Biochemist: The target is a bacterial YopX protein domain-containing protein: MTNAPEIRWRLRHEGQIVGYERHMGSRVWSSKDGLWWRGQRLEHSEKDRCLGVKDLNNQWLYEHDVVTCKGHDGAWLVVHFANQWALIQEDTMISTPSSDRQLKRIGFKFPEN

The starting minibinder is: QNIFDPDTGVATRAGLLRLRRQARAAAPRSPYARYLARVFTRVLRRPDREYAEATGGPPPEDQ

Predicted structure:
């Protein structure tokens, strides 16, 4: 069976992306580039939760990504708090899409920066 | 718990008040939670103002 749940994290160290983790049950695989996955862990200070959908460029989206959103103007920050996902923009807070290719990542806004 | 209006996708006032309360409780130990508490406060202020402008009436009172 190859359909075990997969949980993805983006790893940061002092404001810089250093790699990624994939958790499949108790197994953890790490990658510096998202292409080569190894059992050796990567040193990191922070982990970003994966939103669970991909953007227009087929890239996984994570909390702290800055995105554009179909049907909405401007740039939106992807946030996760109190078991809720949201897109926030200045004075507005809306739900995240449940489908791929509704968002396009255009940057990041990490809390430490 | 879903905090978004199912028709519009916009966070409800009650949901935002709940999130802000949780963010304020976490804020002493989390700069990120403190930042979010400020965002939730800003969002709570804007829907009320835009509601009043759009309808010509005052926003609903707090409970």
């Amino acid at each position: 069976m190859t359909n075990a749940p997969e949980i993805r994290w983006r790893l940061r160290h002092e404001g810089q992306i250093v790699g990624y983790e994939r958790h499949m049950g108790s197994r953890v695989w790490s990658s510096k580039d998202g292409l080569w996955w190894r059992g050796q862990r990567l040193e990191h200070s922070e982990k970003d939760r994966c939103l669970g959908v991909k953007d227009l460029n087929n890239q996984w989206l994570y909390e702290h990504d800055v995105v554009t959103c179909k049907g909405h103007d401007g740039a939106w920050l992807v946030v996760h708090f109190a078991n809720q996902w949201a897109l926030i923009q200045e004075d507005t807070m809306i739900s995240t899409p449940s489908s791929d290719r509704q968002l396009k990542r255009i940057g990041f806004k990490f809390p430490e920066n | 718990q879903n905090i978004f209006d199912p028709d519009t996708g916009v966070a409800t006032r009650a949901g935002l008040l709940r999130l802000r309360r949780q963010a304020r409780a976490a804020a002493p130990r989390s700069p990120y939670a403190r930042y979010l508490a400020r965002v939730f406060t800003r969002v709570l202020r804007r829907p009320d103002r835009e509601y009043a402008e759009a309808t010509g009436g005052p926003p609903p009172e707090d409970q």

Structural biologist: Every structure and outcome here is a computed prediction, not a laboratory measurement.

Biochemist: I need a binder at least as good as the start. Does F4T/L36W clear that bar?

Structural biologist: No, it is predicted to fall far short. The binder's loop residue Phe4 lies against target Ala86, Met93, Ile94 and Ser95, while Leu36 in helix 2 meets target Phe81. The variant cannot be placed reliably. Threonine may cover too little and tryptophan may crowd, but their effects are not separable here.

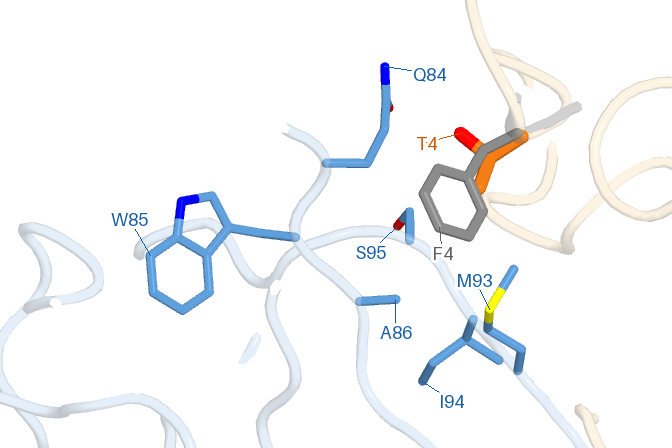
F4T is shown near target Ala86, Met93, Ile94 and Ser95, with the old side chain gray, the new one orange and target residues blue. These views use one predicted model apiece and draw its polar contacts as dashes; the text follows the consensus of the predictions, so the two can differ.

Biochemist: Is L36N worse at binding than the running best?

Structural biologist: Yes, it is predicted to be worse. No dependable binding mode emerges, but a polar amide is probably a poor substitute for leucine against the target's Phe81 ring.

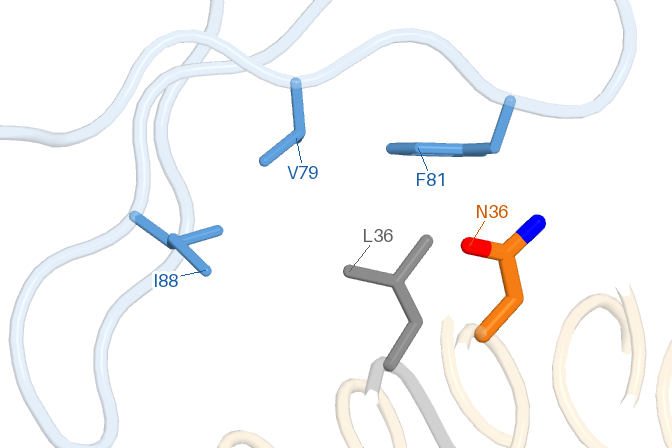
L36N is shown with target Val79, Phe81 and Ile88.

Biochemist: Is Q1F an improvement or a regression?

Structural biologist: Neither; predicted binding is on par. The binder's first residue trades a backbone hydrogen bond to target Gln84 for a glancing touch. Binder Ala11 loses its hold on target Met93, while binder Tyr51 and Thr55 engage target Met93 and Ile94, perhaps compensating.

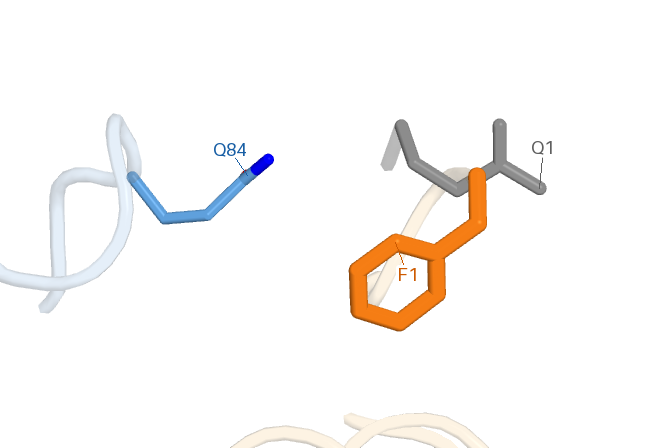
Q1F is shown beside target Gln84.

Biochemist: Rate A23I/V43Y: helps, hurts, or neutral?

Structural biologist: It hurts predicted binding. Binder Ala23 in helix 1 rests on target Phe81, and Val43 in helix 2 on target Asp91 and Thr92. Either larger replacement might fit poorly, but the modelled complex is too uncertain to say which.

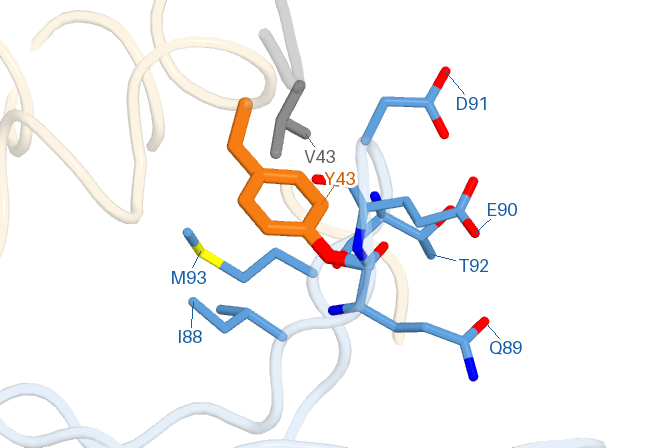
V43Y is shown with target Ile88, Asp91, Thr92 and Met93.

Biochemist: Should Y32V be considered a gain-of-binding mutation?

Structural biologist: No, it is expected to lose binding. Tyr32 in the binder's helix 2 leans on target His64 and Pro111. Valine probably lacks the ring's reach, though this design has no trustworthy placement to confirm that.

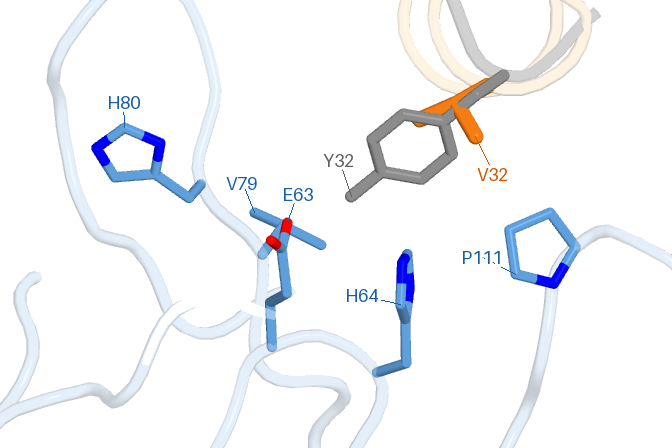
Y32V is shown with target His64, His80 and Pro111.

Biochemist: Does V39A at least match the running best?

Structural biologist: Yes, and it is predicted to surpass it, so V39A is carried forward. Valine in helix 2 presses against target Ile88, which alanine only grazes. Binder Phe40 now reaches Ile88, and binder Tyr35 meets target Lys109, although binder Arg42 stops packing against target Glu90. The smaller side chain may let its aromatic neighbours settle closer.

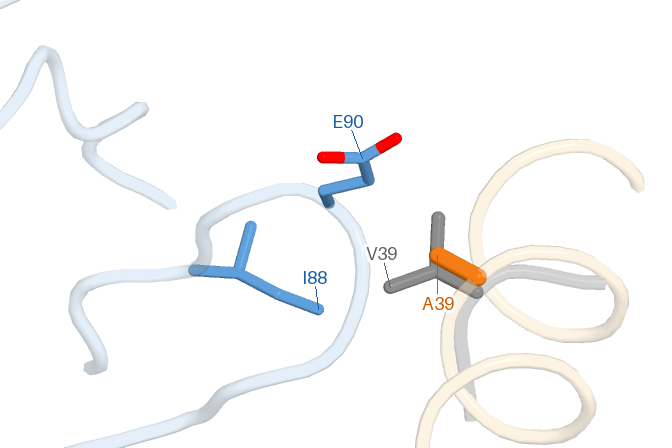
V39A is shown beside target Ile88 and Glu90.

Biochemist: Is F4A worse than this new running best?

Structural biologist: Yes, far worse in the prediction, with no convincing bound arrangement. Alanine removes the ring that spans target Ala86 and Met93 through Ser95. Both designs with a small residue here fare badly, suggesting that this patch needs broad hydrophobic cover.

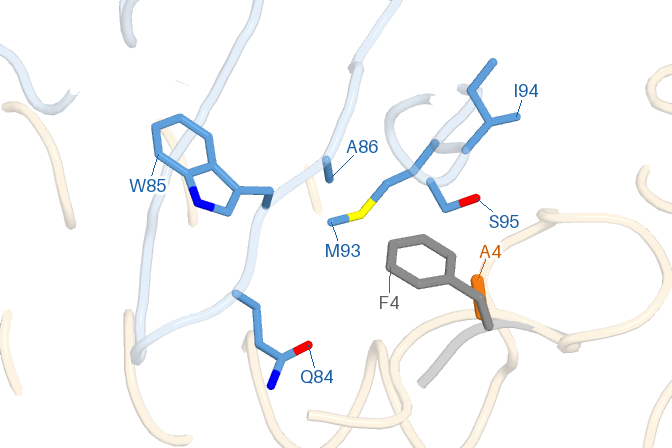
F4A is shown with target Ala86, Met93, Ile94 and Ser95.

Biochemist: With Ala39 in the binder, is Y32V an improvement or a regression?

Structural biologist: A large predicted regression. Valine keeps the contact with target Pro111 but loses His64, supporting the idea that it is too short to bridge them.

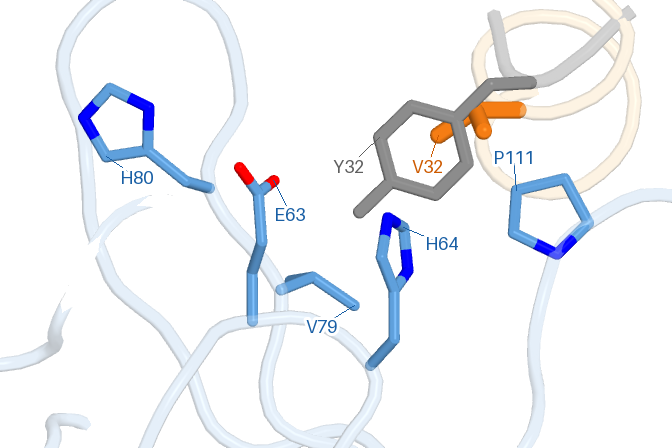
Y32V is shown near target His64, Val79 and Pro111.

Biochemist: Does Y35M help, hurt, or make no difference?

Structural biologist: It is modelled as neutral and is not kept. Tyr35 in helix 2 lies against target Leu77 and Lys109, whereas methionine just brushes Leu77. A new hydrogen bond from binder Tyr32 to the target's His80 backbone may offset the loss.

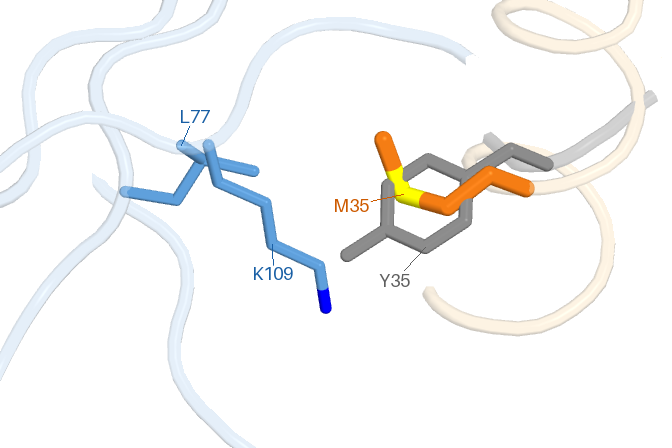
Y35M is shown with target Leu77 and Lys109.

Biochemist: Does Y35F count as a gain of binding?

Structural biologist: Yes, a predicted gain, and it joins V39A in the running best. Phenylalanine retains the contacts with target Leu77 and Lys109, and binder Leu16 gains packing against target Met93. A ring without the hydroxyl may better suit leucine and the hydrocarbon stretch of lysine.

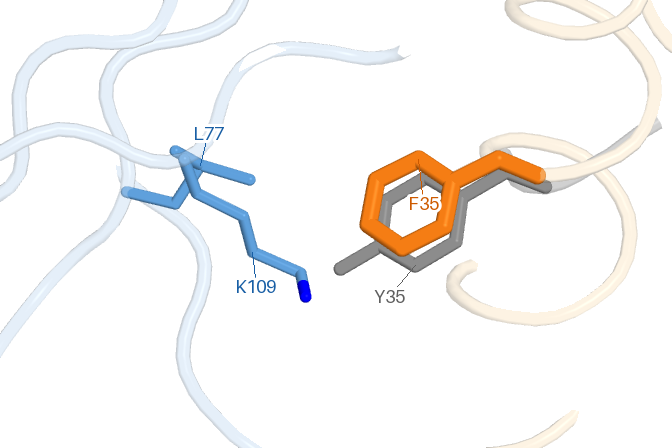
Y35F is shown beside target Leu77 and Lys109.

Biochemist: Does A26E/V43M clear the bar that design sets?

Structural biologist: Yes, it is predicted to surpass it, and both mutations stay. In helix 1, Ala26 has no lasting target contact, but glutamate lies against target Phe81, presumably through its methylene groups. Binder Met43 keeps valine's contacts with target Ile88, Asp91 and Thr92 and adds Met93, plausibly through its length and flexibility.

Binder Phe4, Gln22 and Arg42 also gain packing with target Gln84, Ala82 and Glu90, respectively, while binder Phe40 leaves Ile88. Neither mutation can be credited alone.

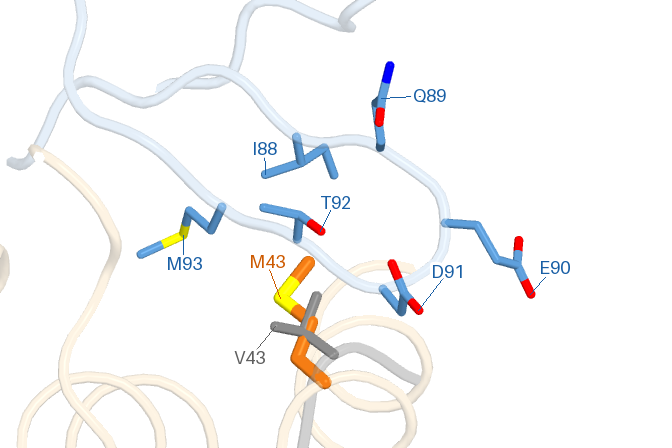
V43M is shown with target Ile88, Asp91, Thr92 and Met93.

Biochemist: Is V10R worse than the running best?

Structural biologist: No, it is predicted to be equivalent. Val10 in the binder's loop skims target Met93 and Ile94, and arginine adds only a light touch on Thr92. At target Asp91, binder Arg49 gains a salt bridge while binder Arg46 loses its hydrogen bond to the backbone.

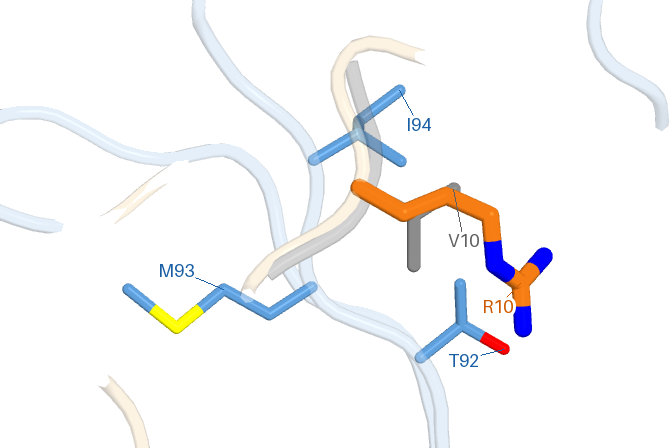
V10R is shown near target Thr92, Met93 and Ile94.

Biochemist: And V10A, an improvement or a regression?

Structural biologist: Neither; computed binding is on par, so Val10 stays. Alanine skims the same target residues as valine, and binder Arg46 again loses that hydrogen bond. Such marginal contact probably explains why both small and large side chains are tolerated.

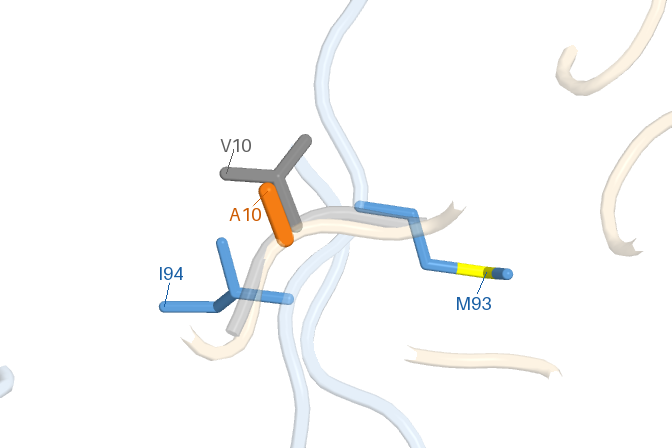
V10A is shown near target Met93 and Ile94.

Biochemist: How would you rate M43H?

Structural biologist: It hurts predicted binding greatly. Histidine still meets target Asp91, Thr92 and Met93 but loses Ile88. Binder Phe4 and Leu16 also lose packing with target Gln84 and Met93, respectively, and binder Arg46 loses its hydrogen bond. A rigid, polar ring seems ill suited to the hydrophobic surface that methionine covers.

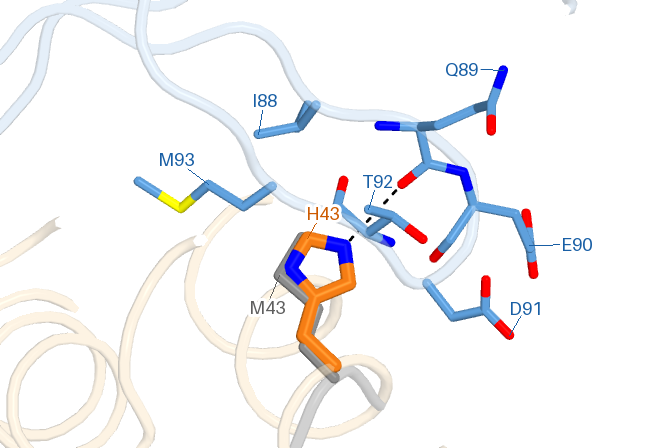
M43H is shown with target Ile88, Asp91, Thr92 and Met93.

Biochemist: Is L19S a gain-of-binding mutation?

Structural biologist: No, it loses binding in the prediction. Leu19 in helix 1 sits against target Met93, while serine scarcely reaches Met93 or Phe81. Binder Phe4 and Glu26 lose target Gln84 and Phe81, respectively, and the salt bridge from binder Arg42 to target Glu90 disappears. Removing hydrophobic bulk here may loosen the wider interface.

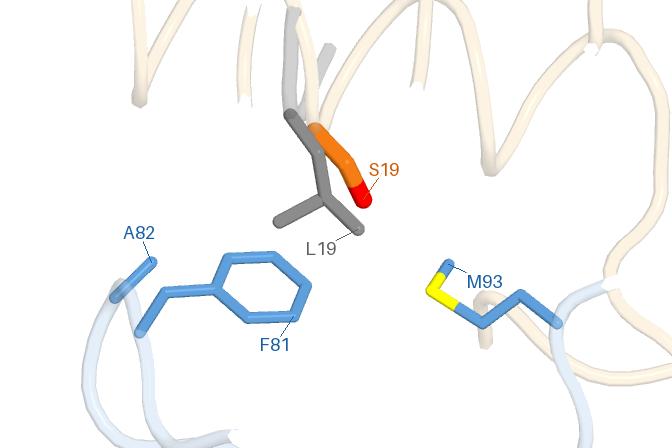
L19S is shown with target Phe81, Ala82 and Met93.

Biochemist: Is E50L at least as good as the running best?

Structural biologist: Yes, it is expected to match it, though it is not adopted. Neither side chain at this helix 3 position makes persistent contact with the target. The binder's Arg42 salt bridge is lost here too, suggesting that it is dispensable.

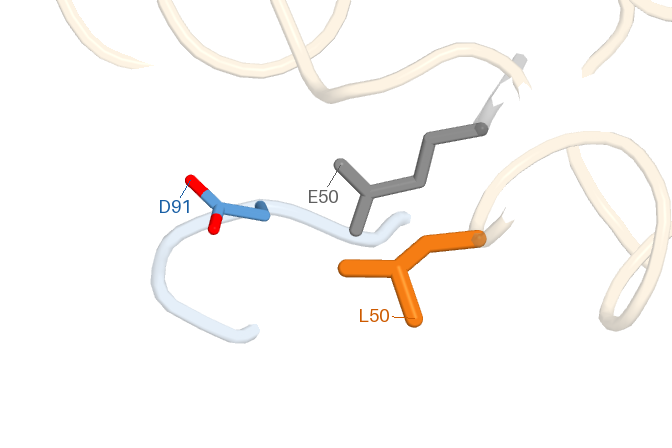
E50L is shown with target Asp91.

Biochemist: Is Y32I worse at binding?

Structural biologist: Yes, it is predicted to be worse. Like valine, isoleucine keeps target Pro111 and loses His64. Binder Leu19 gains target Phe81, while binder Leu16 loses target Met93. Hydrophobicity alone apparently cannot replace the long, flat tyrosine side chain.

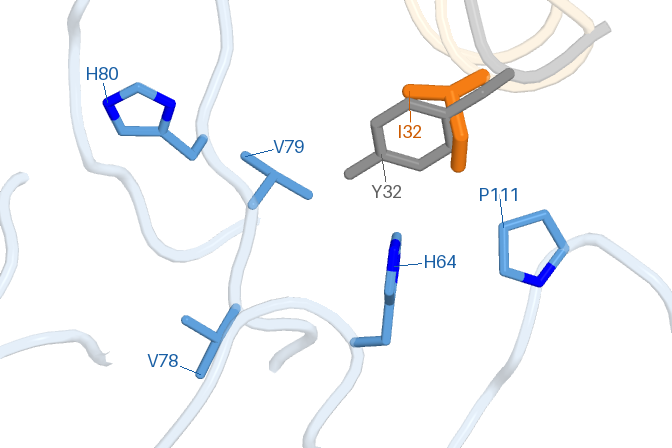
Y32I is shown with target His64, His80 and Pro111.

Biochemist: Which design comes out best overall?

Structural biologist: A26E/Y35F/V39A/V43M, which has a confidently modelled interface and is predicted to bind far better than the start: QNIFDPDTGVATRAGLLRLRRQARAEAPRSPYARFLARAFTRMLRRPDREYAEATGGPPPEDQ

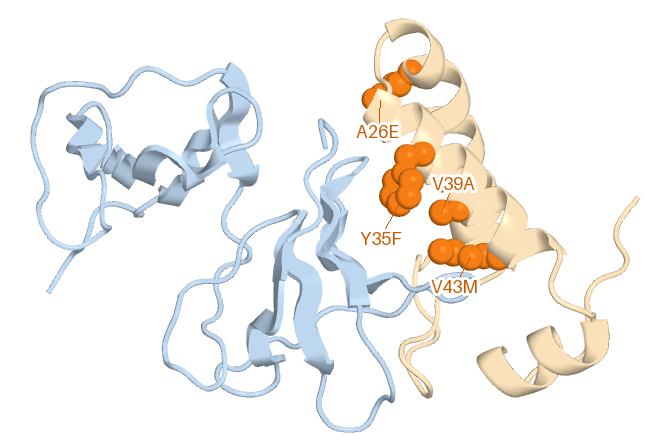
The whole final complex is shown with the target pale blue, the binder pale orange and side chains that differ from the start as orange spheres.

Biochemist: What does this target want from a binder?

Structural biologist: The predictions favor hydrophobic cover over target Phe81, Ile88 and Met93. On the binder, that means a phenylalanine ring at 4, leucines at 19 and 36, and a flexible nonpolar residue at 43, where methionine is favored together with Glu26. They also favor tyrosine at 32 to span target His64 and Pro111, phenylalanine at 35 against target Leu77, Ile88 and Lys109, and a small alanine at 39.

Around these, binder Phe40 covers target Phe81 and Met93, binder Gly9 and Ala11 pair backbones with target Ser95 and Met93, and binder Arg42 and Arg46 engage target Glu90 and Asp91. Binder positions 1, 10 and 50 appear tolerant. The predictions argue against small residues at 4, short polar ones at 19 or 36, branched aliphatic ones at 32, and histidine at 43.